# A nanobody against ribosomal RNA-processing protein 40

## The starting design and how it sat

The target was ribosomal RNA-processing protein 40 from leotiomyceta, a subunit of the RNA exosome, and the binder was a 125-residue nanobody. All structures and binding effects described here were predicted by computation rather than measured.

Target sequence: MAAVGPFVLPGDDIDPSLIPSHPKLPLRLGPGLRHVPPRDIKPTIAGNLAIDAKKNSIWVDQSRGRYVPSVGDLVIGTVQRSAQEAFLVHLADYSAAVLLPQFSFELASKKNRPQLPSGALVYARVASAEKHMDAELECVNPSTGKADGLGPLTGGMLFTISLGMARRLLMPRSAEEGKVVVLDELGSLGAAFETAVGRNGRLWVNSESVKTIIAVGRAVQQTDEGSLTVDEQQKLVRKLIKDLS

Starting nanobody: QVQLQESGGGTVQPGGSLKLSCSAAPESDFSRYDMGWFRQAPGQEREFVAGIRPGSGATYYADSVKGRFTISRDNAMNAVYLQMNSVKAEDTAVYYCAAASAGRRASLILSYYYWGQGTQVTVSS

Residues are numbered sequentially along each chain, not by an antibody scheme. Most contacts came from the nanobody's CDR3. Its Gly103 and Arg105 lay against the target strand containing Glu194 and Thr195, with Arg105 forming a salt bridge to Glu194. Binder Leu108 and Leu110 rested on target Tyr123 and Leu74, respectively, while binder Tyr113 and Tyr114 met the target loop from Met171 to Ser174.

The other CDRs reached a target helix: Arg32 in CDR1 paired with Glu185, and Gly55 in CDR2 shared a main-chain hydrogen bond with Gly187. In the framework, Glu45 leaned on target Thr144.

Each step below made one or more substitutions in the template, meaning the best design up to that point, and was compared with it.

## CDR3 beside Thr195, Asp148 and Tyr123

The first step, G103E in CDR3, sharply decreased predicted affinity. Binder Gly103 had hydrogen-bonded through its backbone to target Thr195, including a main-chain pairing. The variant could not be placed reliably on the target, so its contacts were unknown. Such a close backbone approach may have left no room for a side chain.

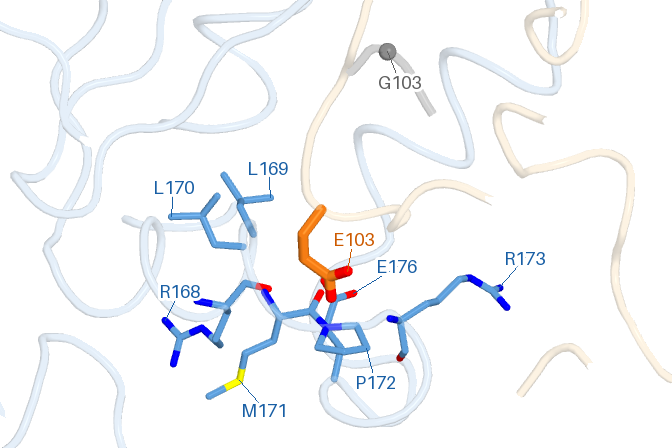
G103E laid onto the template's pose near target Arg168 to Arg173, with the old side chain gray, the new one orange and target residues blue. Throughout, dashed lines are the polar contacts of just the one model drawn; the text follows the consensus of the predictions, so the two can differ.

With I109H, also in CDR3, predicted affinity again fell steeply. Binder Ile109 had only grazed target Asp148, and the histidine variant had no dependable pose. So light a contact did not explain the loss.

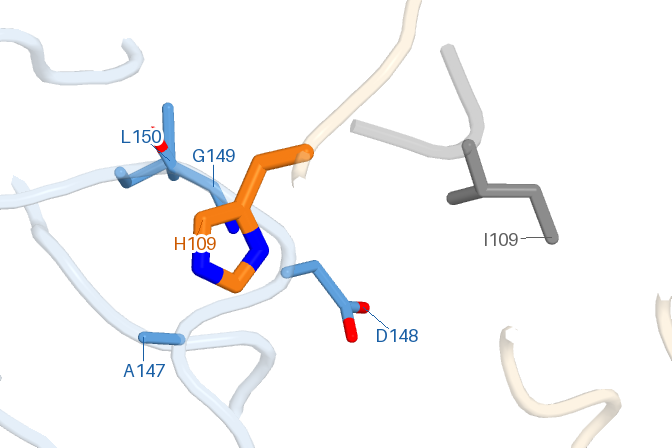
I109H laid onto the template's pose, with target Ala147, Asp148, Gly149 and Leu150.

I109R, at the same position, also produced a large decrease in predicted affinity. Arginine might have been expected to pair with target Asp148, but no convincing complex emerged. Both replacements were more polar than isoleucine and lacked its β-branch, so Ile109 may have helped shape CDR3 through packing within the nanobody.

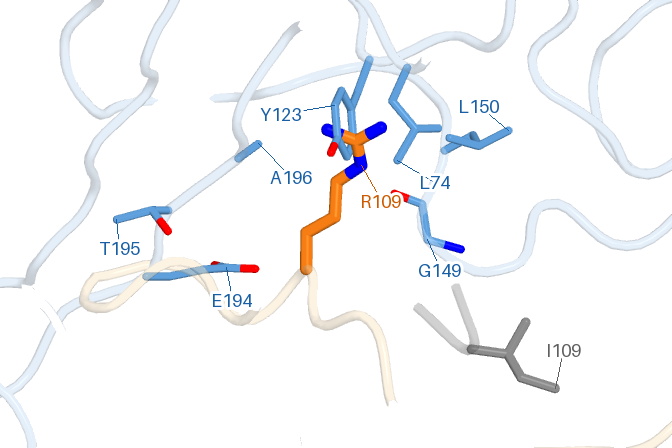
I109R laid onto the template's pose, with target residues including Leu74, Tyr123, Gly149 and Glu194.

Next came G103P, which greatly lowered predicted affinity and left the binding mode uncertain. Proline has no amide hydrogen to donate and restricts the backbone, either of which could have disturbed the bonds to target Thr195. Taken with the glutamate result, this suggested a need for glycine's small size or flexibility.

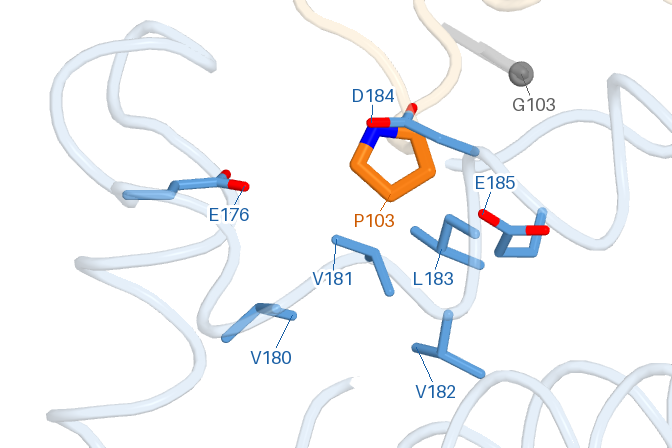
G103P laid onto the template's pose, with target Glu176 and Val180 to Glu185.

S107Y in CDR3 likewise caused a large drop in predicted affinity. Binder Ser107 had sat just within reach of target Asp148 and Gly149. The tyrosine variant gave no trustworthy pose to inspect, but an aromatic ring may have been too bulky beside this target loop.

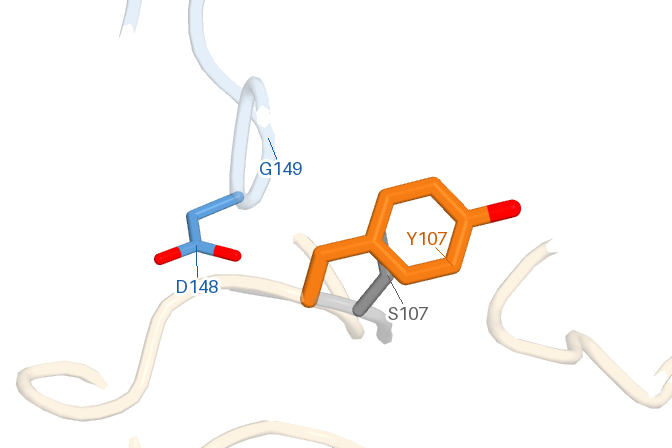
S107Y beside target Asp148 and Gly149.

Predicted affinity decreased heavily with the neighboring substitution, L108D. Binder Leu108 had laid its nonpolar side chain against target Tyr123, whereas the aspartate variant found no well-defined position. A short, charged side chain probably could not replace that hydrophobic contact, and would have been costly to remove from water. The starting design remained the template.

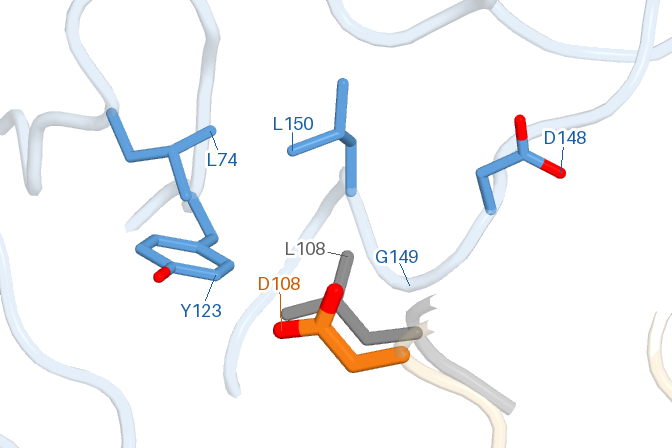
L108D with target Leu74, Tyr123 and Asp148 to Leu150.

## The CDR2 and CDR3 contacts with the target backbone

The next step combined G55L in CDR2 with G103P and I109T in CDR3, and predicted affinity decreased greatly. In the template, the two binder glycines had bonded to the main chain of target Gly187 and Thr195, and Ile109 had brushed target Asp148. None of these contacts could be assessed in the variant's uncertain pose. Since G103P alone had caused a large loss, little could be learned about the other two substitutions.

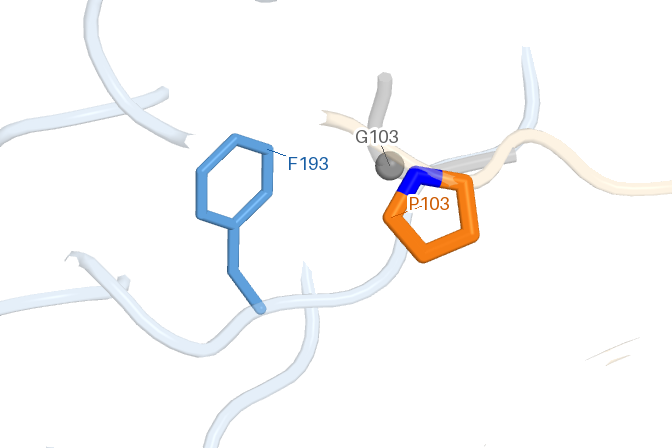
G103P, from the combined variant, with target Phe193.

R104W, L108R and I109N, made together in CDR3, also brought a steep decrease in predicted affinity. They replaced an arginine that had hydrogen-bonded to the backbone of target Leu169, the leucine on target Tyr123 and the isoleucine near target Asp148. No reliable complex was obtained. The loss fitted the earlier results for polar residues at 108 and 109, but could not be assigned to any one substitution.

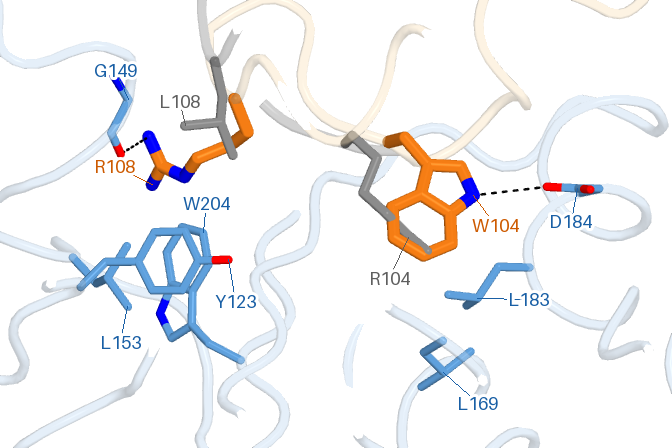
L108R and R104W with target residues including Tyr123, Gly149, Leu169 and Asp184.

R104S on its own left predicted affinity about unchanged. The hydrogen bond to target Leu169 disappeared, and the serine made only glancing contact with target Thr195. Binder Tyr113 also lost its packing and backbone hydrogen bond with target Met171. These interactions apparently contributed little on balance. With no gain, the template kept Arg104.

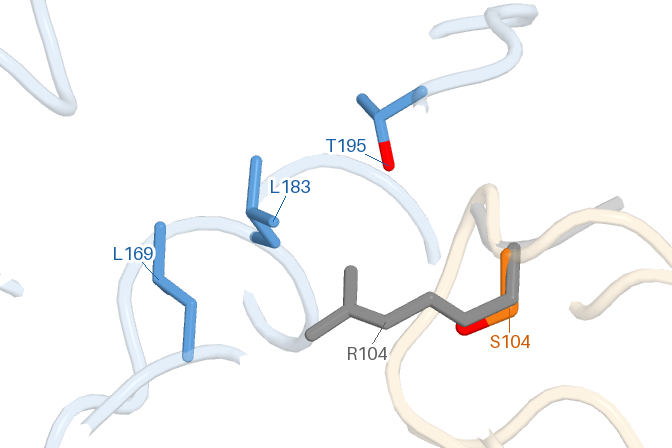
R104S with target Leu169, Leu183 and Thr195.

## The Met171 to Arg173 loop and the Asp184 helix

Y113H in CDR3 strongly increased predicted affinity. Binder Tyr113 had packed against target Met171 and Pro172 and hydrogen-bonded to the backbone of Leu170 and Met171. Histidine kept the packing without those bonds, and binder Asp29 in CDR1 gained a salt bridge to target Arg173. The smaller ring may have let the nanobody settle against this loop in a way that favored the charge pair. This variant became the template.

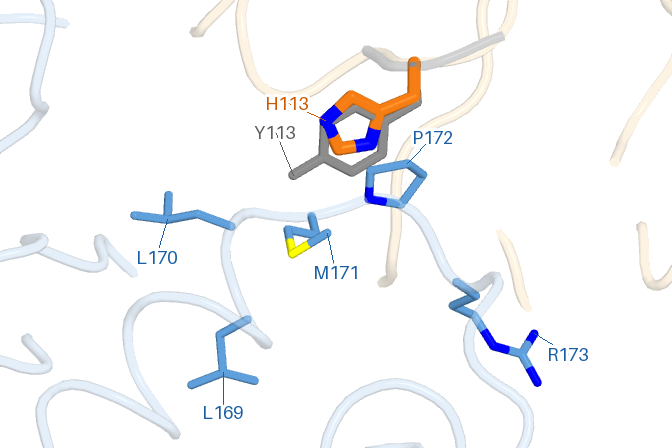
Y113H beside target Leu169 to Arg173.

Predicted affinity increased with the following step, S101R in CDR3. Binder Ser101 had scarcely reached target Arg173 and Asp184. The longer arginine formed a salt bridge with Asp184, hydrogen-bonded to the backbone of target Met171 and Val180, and packed along Pro172 and Arg173. These links between loop and helix seemed to outweigh both the nearby positive charge of Arg173 and the loss of binder Ala102's backbone hydrogen bond to Asp184. Arg101 was carried forward alongside His113.

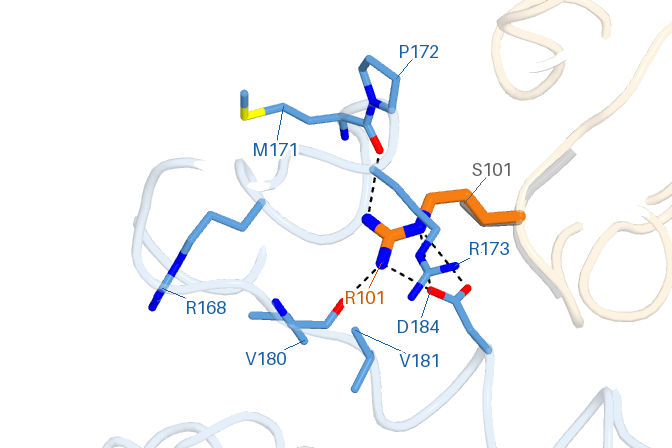
S101R with target residues including Met171, Pro172, Arg173, Val180 and Asp184.

R32K in CDR1, A58I in CDR2 and L110A in CDR3 together increased predicted affinity further. Like the arginine before it, binder Lys32 paired with target Glu185, packed on Ser188 and lay near the like charge of Arg173. Binder Ile58 just reached target Ala192, where alanine had made no steady contact, and Ala110 gave up most of leucine's packing on target Leu74. These modest changes did not explain the gain, and no substitution was tested separately. All three entered the template.

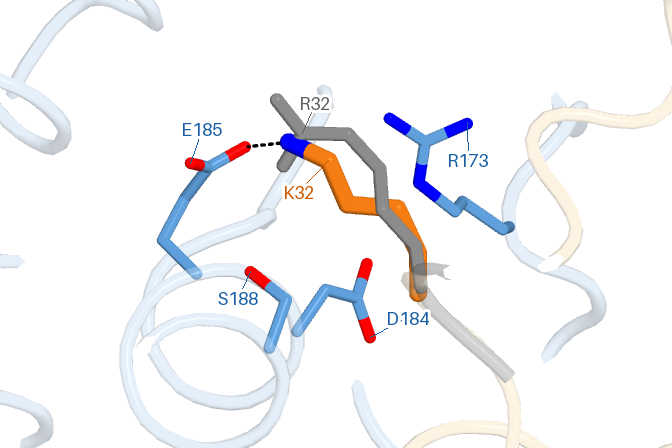
R32K with target Arg173, Asp184, Glu185 and Ser188.

R101M then decreased predicted affinity. Methionine packed on target Arg173 and Asp184, but could not make arginine's salt bridge to Asp184 or its hydrogen bonds to Met171 and Val180. Binder Ala102 regained its bond to Asp184, while binder Pro54 lost its packing on target Ser188. Together with the serine comparison, this suggested that position 101 benefited from arginine's charged, hydrogen-bonding tip as well as its length. The template retained Arg101.

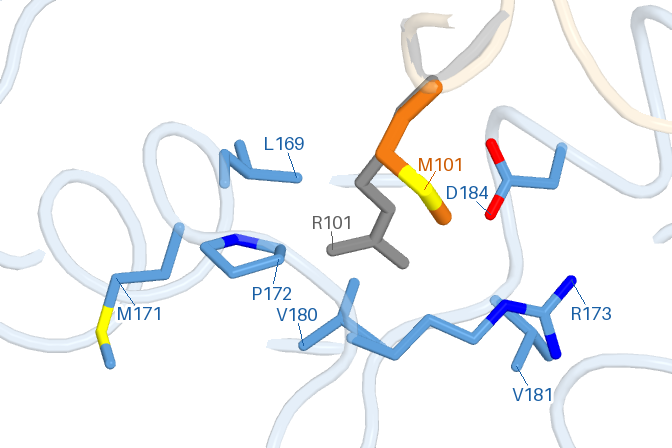
R101M with target residues including Met171, Arg173, Val180 and Asp184.

At the adjacent CDR3 position, A102M led to a large decrease in predicted affinity. Binder Ala102 had lightly touched target Leu183, Asp184, Gly187 and Phe193. Methionine packed against Asp184, Gly187 and Ser188, and binder Arg104 gained a salt bridge to Asp184. However, binder Asp29 lost its salt bridge to target Arg173, and binder Lys32 lost both its salt bridge to Glu185 and its packing on Ser188. The larger side chain probably displaced CDR1 from the target, at a cost that the new contacts did not repay. Ala102 was kept.

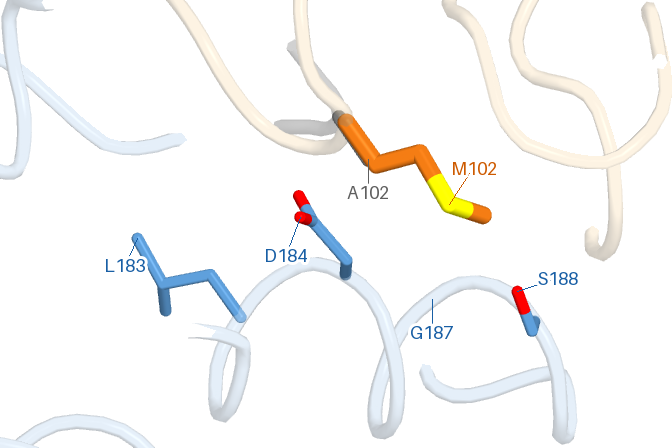
A102M against target Leu183, Asp184, Gly187 and Ser188.

## The whole interface

The best design carried R32K, A58I, S101R, L110A and Y113H. Its predicted affinity was far higher than that of the starting nanobody, and its interface was modelled with confidence.

Final nanobody: QVQLQESGGGTVQPGGSLKLSCSAAPESDFSKYDMGWFRQAPGQEREFVAGIRPGSGITYYADSVKGRFTISRDNAMNAVYLQMNSVKAEDTAVYYCAAARAGRRASLIASYHYWGQGTQVTVSS

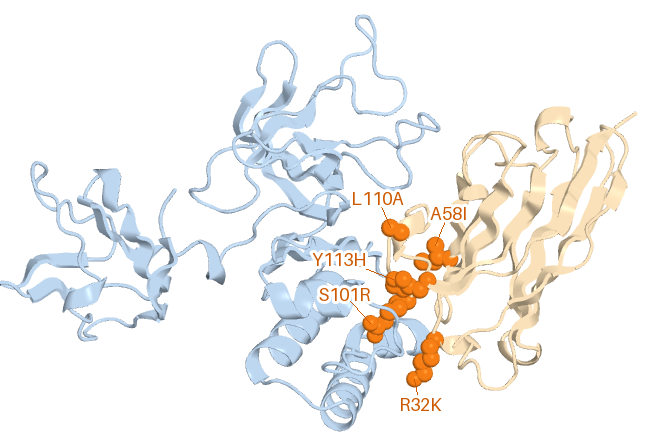
The whole final complex, with the target pale blue, the binder pale orange and the side chains that differ from the start as orange spheres.

The predictions favored a binder that engaged the target's Met171 to Arg173 loop and the neighboring helix together. Histidine at binder position 113 supplied a compact ring against Met171 and Pro172, and arginine at 101 reached both the loop backbone and Asp184. CDR1 added complementary charges, with Asp29 facing target Arg173 and a basic residue at 32 facing Glu185.

Along the rest of CDR3, the predictions favored glycine at 103 against target Thr195, small residues at 102 and 107, and nonpolar residues at 108 and 109, with Leu108 covering target Tyr123 and Leu74. Binder Arg105 held its salt bridge to Glu194 and Gly55 its backbone bond to Gly187, though neither was varied alone. Position 104 tolerated serine, and alanine at 110 was acceptable in combination.

The changes to avoid, as modelled, were replacing Gly103, adding bulk at 102 or 107, putting polar or charged side chains at 108 or 109, and giving up the charge at 101.